Designing a minibinder against an alphaproteobacterial oxidoreductase

The binder covers a largely helical surface where aromatic side chains lie among several arginines. That surface belongs to an oxidoreductase from Alphaproteobacteria, probably involved in sulfite reduction, and the 78-residue binder meets it mainly with two helices. All structures and outcomes here are model predictions, with no experiment behind them.

Target sequence, possibly one domain of the protein: MQLIRNGAFVALDFPTVADDEALPEGPAIVSLERWQAERETLRARNTPIGVRLKSGQEPSVIVDDLDKLAVVALELPIFRNGRAYSYARLLRERYGYKGEVRAVGNVLRDQFHFMVRCGFDALEVADNITPDIWAKNVGVFSYSYQPATDGREPVLSLRQRLAQRAASREAV

Starting binder: SFAELYEEVDDLMLRAFDLYPEADAPDDPDLDAEMSEIFAEFMGEIGQDPENAAALRRVRREARELIRRLERRLRRRR

Predicted complex (target, then binder):
Amino acid sequence: MQLIRNGAFVALDFPTVADDEALPEGPAIVSLERWQAERETLRARNTPIGVRLKSGQEPSVIVDDLDKLAVVALELPIFRNGRAYSYARLLRERYGYKGEVRAVGNVLRDQFHFMVRCGFDALEVADNITPDIWAKNVGVFSYSYQPATDGREPVLSLRQRLAQRAASREAV
Amino acid sequence: SFAELYEEVDDLMLRAFDLYPEADAPDDPDLDAEMSEIFAEFMGEIGQDPENAAALRRVRREARELIRRLERRLRRRR
Repeated sequence: MQLIRNGAFVALDFPTVADDEALPEGPAIVSLERWQAERETLRARNTPIGVRLKSGQEPSVIVDDLDKLAVVALELPIFRNGRAYSYARLLRERYGYKGEVRAVGNVLRDQFHFMVRCGFDALEVADNITPDIWAKNVGVFSYSYQPATDGREPVLSLRQRLAQRAASREAV
Repeated sequence: SFAELYEEVDDLMLRAFDLYPEADAPDDPDLDAEMSEIFAEFMGEIGQDPENAAALRRVRREARELIRRLERRLRRRR
């Protein structure tokens, strides 16, 4: 697995810890079930922690904990994966969550653009996803998502990307 | 233009995902399936031929109808 954060390929961090494993001293992601069972202890940690939500686990159940969570990982199932997009929208638009919203599970290349559009700022992707594959699939649409580095213009709009793709096909 | 049509459909899908949880659509398996099907159709057009305007107009019509249904559910709850 690789991690794409704010459009950049980075080292995978926040390992997901199984419910029966001891937490590391560093950052970790736990299941919702573990978060709820150990809530008082986990809220008191001085190290960053995140929660992984399955497709049926709505962000409303952790709304009072969002100030303690560095990462909310939203699981994309093989079927009925539309819920994760709405959960990201809830976190960003309704709950004002400023932490990382991470896509995990069945994360496919043709979903990259819309995940970013919905408010995902991190994606765990398969090892065969290259920077070229990322750029091709995220750049098809109207996309202004870039790490804030210098105030440069955003990534090309959908109109610009389609014109660019058409020109590239003709040049081949 | 095709690019404008595509951007409109993309915005409609975003709107639908915004309305979806507020209308209790996740608890309605028919609406959940319909949302997933429309979105899958939208993604499929990207993968096959992004210049297929007829297919995009079909998705646009479907997304607009879904949004109207979600908005009606919200009004009834208010």

Each step applies one or two swaps to the reference, meaning the best binder so far.

Step 1 pairs F17→R with P21→F in helix 1. Binder F17 rests on target G82, Y85, S86 and F114, and binder P21 on target S86 and L90. The variant is predicted to bind worse and is dropped. It cannot be placed reliably, and neither swap is isolated, though arginine seems an awkward fit for an aromatic patch ringed by positive charge.

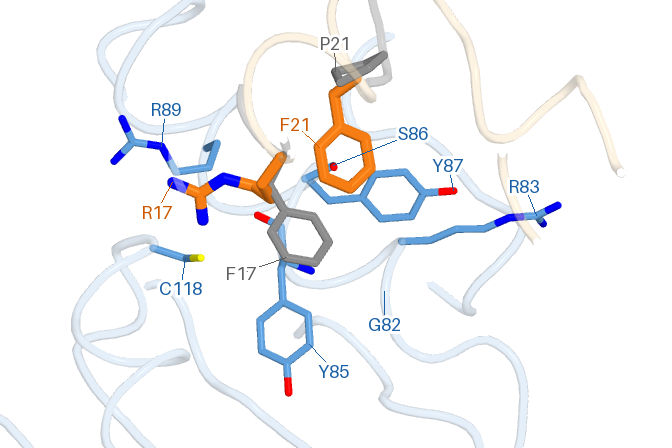
F17→R and P21→F overlaid on the reference pose near target Y85, S86 and R89, with old side chains gray, new ones orange and target residues blue. In every panel, a dashed line is a polar contact in that particular model; the discussion ignores those that don't recur across predictions.

Step 2 tries D10→Y in helix 1 and D32→F in helix 2, where the aspartates form salt bridges with target R117 and R83, respectively. Predicted affinity decreases, so the reference stays. No dependable pose emerges, but losing one or both charge pairs is a plausible cause.

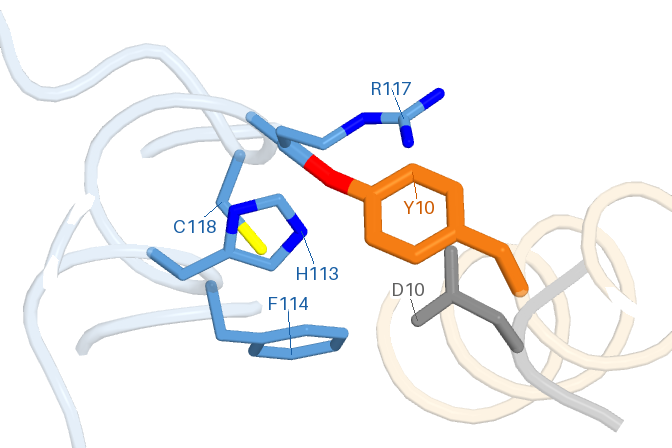
D10→Y beside target H113, F114 and R117.

Step 3 makes E4→L in helix 1 and I38→V in helix 2. Neither original residue touches the target consistently. The result is a better predicted binder and becomes the reference. The new residues make no lasting contact either, and although the binder shifts on the target, direct contacts do not explain the gain.

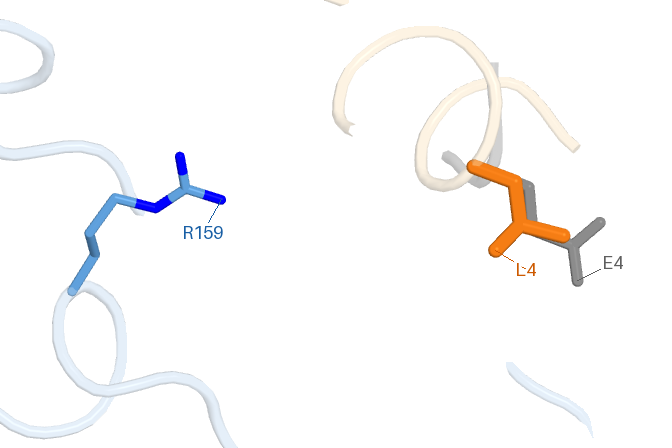
E4→L with target R159.

Step 4 is L14→E in helix 1, where the leucine lies against target R89, R117 and C118. This swap is predicted to weaken binding greatly and is discarded. The model finds no convincing placement. Nearby arginines might seem to invite an acid, but their stems are nonpolar, and the leucine probably fills a greasy spot where a carboxylate is costly to bury.

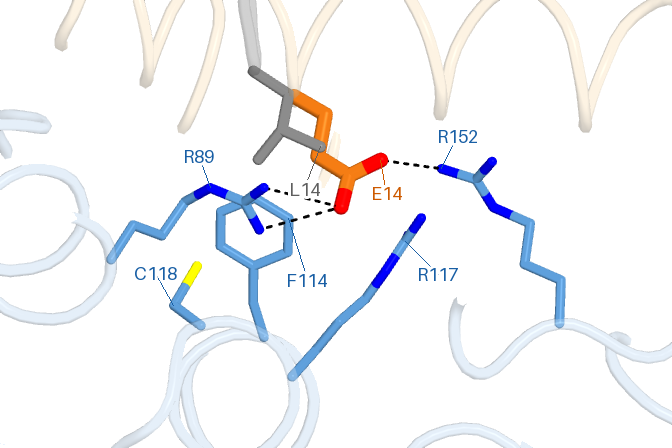
L14→E among target R89, F114, R117 and C118.

Step 5 combines D10→E with S36→N in helix 2. Binder D10 now hydrogen-bonds to target H113, touches F114 and pairs with R117 and R159, while binder S36 only grazes target R80 and N81. Predicted affinity increases, and both swaps are kept. Binder E10 retains those partners except R159 and also packs against R117. Binder N36 meets target N81 and hydrogen-bonds to the G82 backbone. Elsewhere, binder Y20 gains contact with target R83 as binder P21 leaves target S86. Either swap could be responsible.

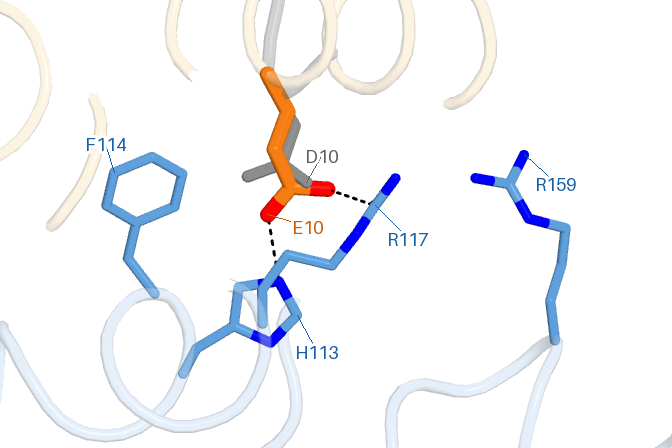
D10→E near target H113, F114, R117 and R159.

Step 6 makes F17→H, changing the ring that sits on target G82, Y85, S86 and F114. The variant is predicted to bind better and takes over as the reference. Histidine keeps these contacts and adds a hydrogen bond to target S86, which suggests that a polar ring suits this partly polar site. Binder M43 also reaches target F79, while binder N36 loses its recent contacts.

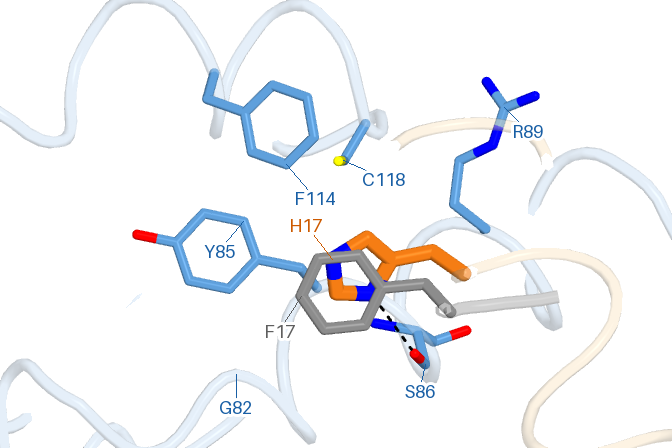
F17→H with target G82, Y85, S86 and F114.

Step 7 is P26→G, in a binder loop where the proline currently has no consistent target partner. By the model, this design is more likely to bind, so the glycine stays. It has no steady partner either. A more flexible loop might let the helices settle, but the contacts offer no explanation.

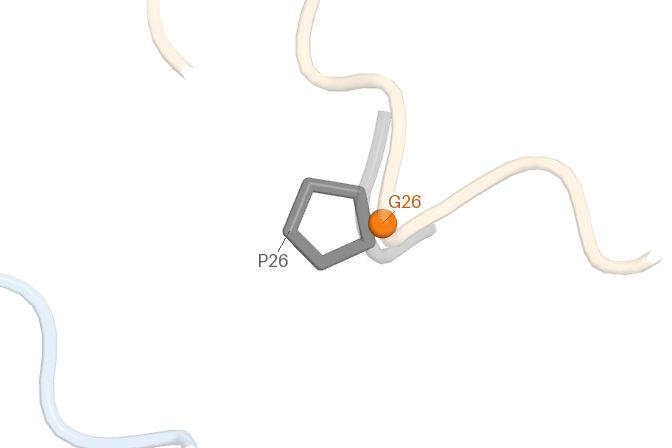
P26→G, with no target residue near enough to draw.

Step 8 joins F2→L in helix 1 with M43→E in helix 2. Binder F2 brushes target F141, and binder M43 lies on target F79, Q111 and F114. Predicted affinity is essentially unchanged, and neither swap is kept. Binder L2 makes no stable contact, while E43 forms a salt bridge with target R80 and hydrogen bonds with Y85 and Q111. These may merely offset the lost nonpolar packing and a lost bond from binder H17 to the target S86 backbone.

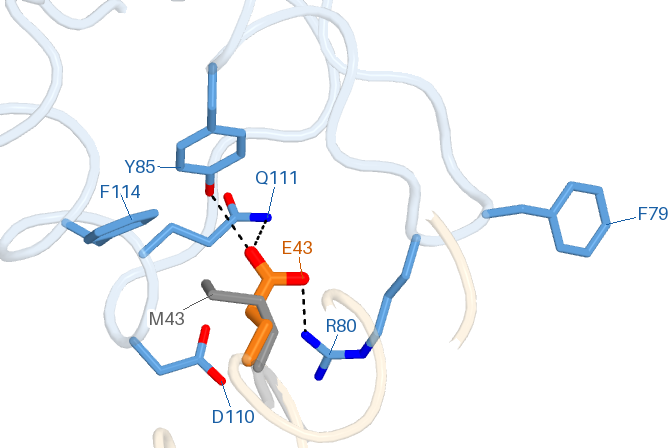
M43→E among target F79, R80, Y85, Q111 and F114.

Step 9 tries E10→D, shortening the acid that contacts target H113, F114 and R117. It is predicted to bind about as well, and the reference keeps its glutamate. Aspartate still bonds to target H113 and R117, which apparently suffices even though a few contacts go, including the hydrogen bond from binder Y20 to target R83.

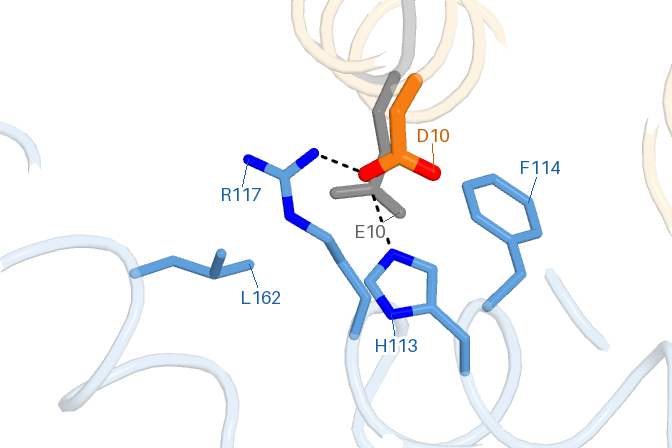
E10→D beside target H113, F114 and R117.

Step 10 puts N36→W and A40→E into helix 2. The asparagine only skims target R80, N81 and G82, and the alanine sits against target R80. Together the swaps are predicted to strengthen binding, and both carry forward. Binder W36 spreads over target N81, G82 and R83, whereas E40 hardly reaches target R80, and binder H17 and Y20 give up some contacts. The broad indole ring is the likelier contributor, but it is not tested alone.

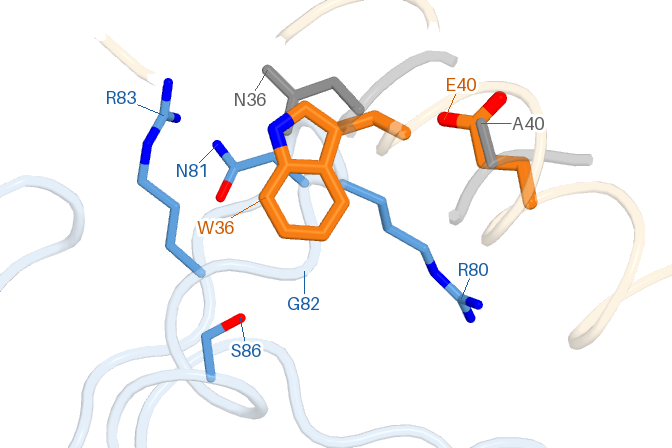
N36→W and A40→E along target R80, N81, G82 and R83.

Step 11 is Y6→W in helix 1, where the tyrosine leans on target V140 and L158. This is a far poorer predicted binder and is set aside. The tryptophan contacts target F141 instead, the pose shifts, and binder E10 and E51 lose their packing on target F114 and F141, respectively. The larger ring probably cannot fit without displacing the binder.

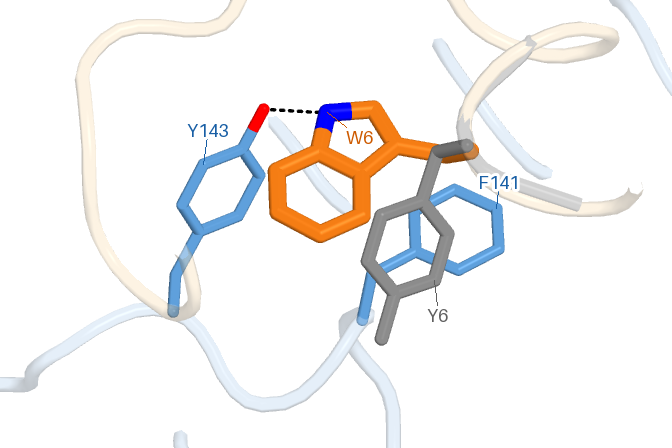
Y6→W near target F141 and Y143, with the earlier binder overlaid on the new pose.

Step 12 makes D32→Q, replacing the acid paired with target R83. Predicted affinity decreases sharply, so the aspartate remains. Glutamine scarcely touches that arginine, and binder Y20 loses its hydrogen bond to it too. A negative charge here seems important for holding target R83, consistent with step 2.

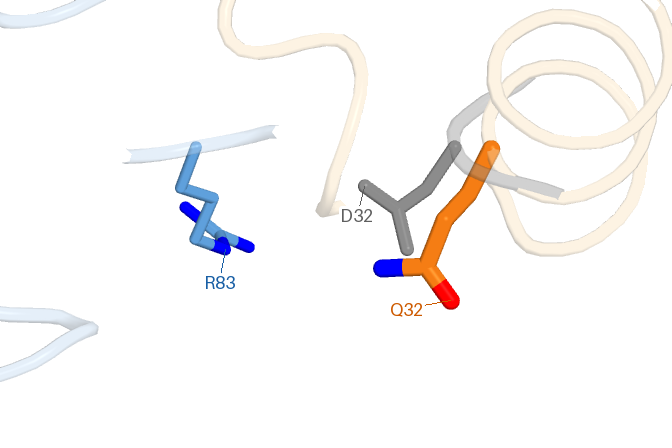
D32→Q with target R83.

Step 13 tests Y20→D in helix 1, where the tyrosine hydrogen-bonds to target R83. The model makes this variant much less likely to bind, and it is dropped, with no trustworthy pose to inspect. Since step 9 loses the same hydrogen bond without evident cost, the cause is more probably the missing ring or the added charge.

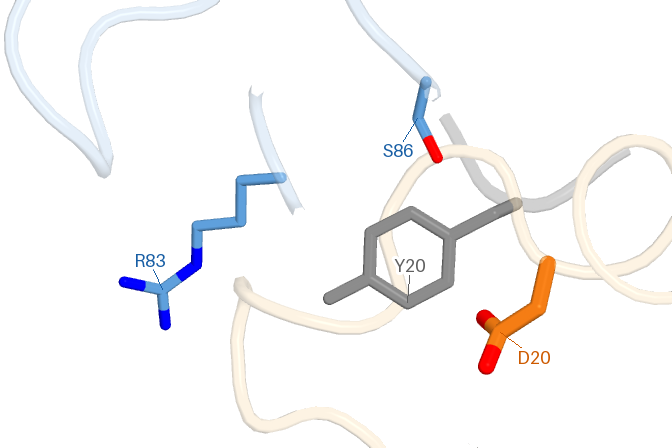
Y20→D near target R83 and S86.

Step 14 combines F39→H and E40→G in helix 2. The phenylalanine lies on target G82, Y85 and F114, while the glutamate just brushes target R80. The pair is predicted to bind better and gives the new reference. Binder H39 keeps target G82 and Y85, binder G40 grazes target F79, and binder M43 gains packing on target F79 and Y85. Smaller residues may let the methionine settle closer, though the credit cannot be divided.

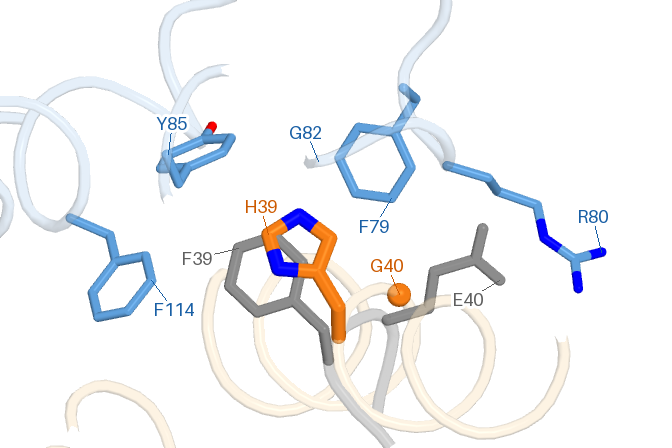
F39→H and E40→G with target F79, R80, G82, Y85 and F114.

Step 15 pairs H17→S with D32→Q. The histidine touches target Y85, S86 and F114 and hydrogen-bonds to S86, and the aspartate pairs with target R83. The variant is predicted to bind far worse and is not kept. It has no reliable pose. Serine may leave a gap where the ring sat, but D32→Q is already very costly alone, so the serine's share is unknown.

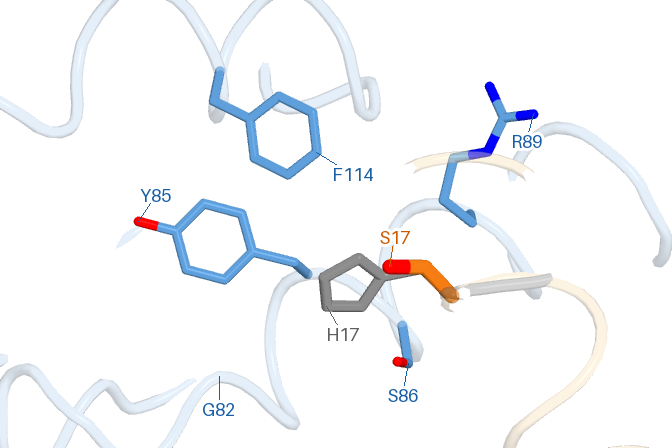
H17→S overlaid on the reference pose, near target Y85, S86 and F114.

Step 16 repeats E10→D on the current reference, where the glutamate still engages target H113, F114 and R117. Predicted affinity holds roughly level, and the glutamate stays. Aspartate keeps the salt bridge to target R117 but loses the hydrogen bond to H113, which binder Y6 now touches. Charge appears to matter more here than length.

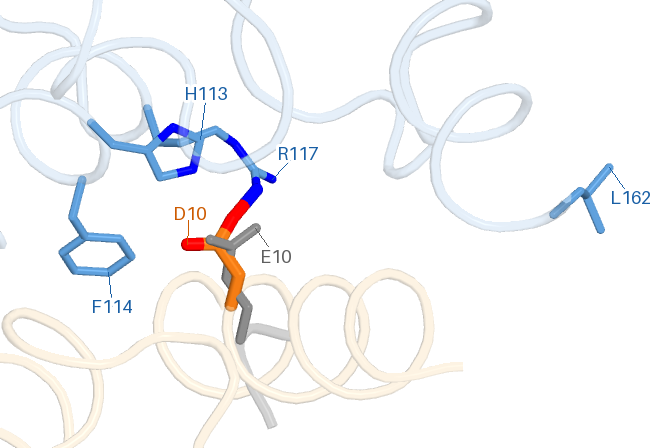
E10→D with target H113, F114, R117 and L162.

The best design overall comes from step 14 and is a far better predicted binder than the start, with a confidently modelled interface. Relative to the start, it carries E4→L, D10→E, F17→H, P26→G, S36→W, I38→V, F39→H and A40→G.

Final binder: SFALLYEEVEDLMLRAHDLYPEADAGDDPDLDAEMWEVHGEFMGEIGQDPENAAALRRVRREARELIRRLERRLRRRR

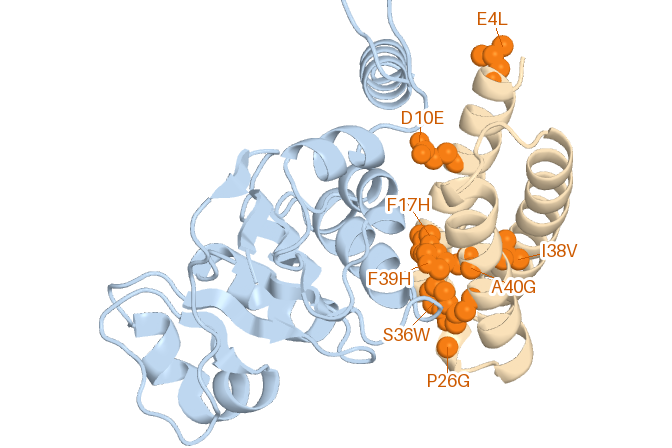
The final complex, with the target pale blue, the binder pale orange and side chains that differ from the start as orange spheres.

Against this target, the predictions favor a packed center over target Y85 and F114, with acids meeting the surrounding arginines. On the binder, that means a nonpolar leucine at 14, a ring at 17 with histidine preferred to phenylalanine, and tyrosine at 20. Aspartate at 32 serves target R83, and either acid at 10 serves target R117. Binder D18 and E22 pair with target R89 and R94, though neither is varied. In helix 2, the favored set is tryptophan at 36, histidine at 39 and glycine at 40 alongside M43, on the evidence of paired swaps only. Glycine at loop position 26 is also favored, without a steady target contact.

The predictions argue against acids at binder positions 14 and 20 despite the nearby arginines, against removing the charge at 32, and against enlarging the tyrosine at 6 to tryptophan.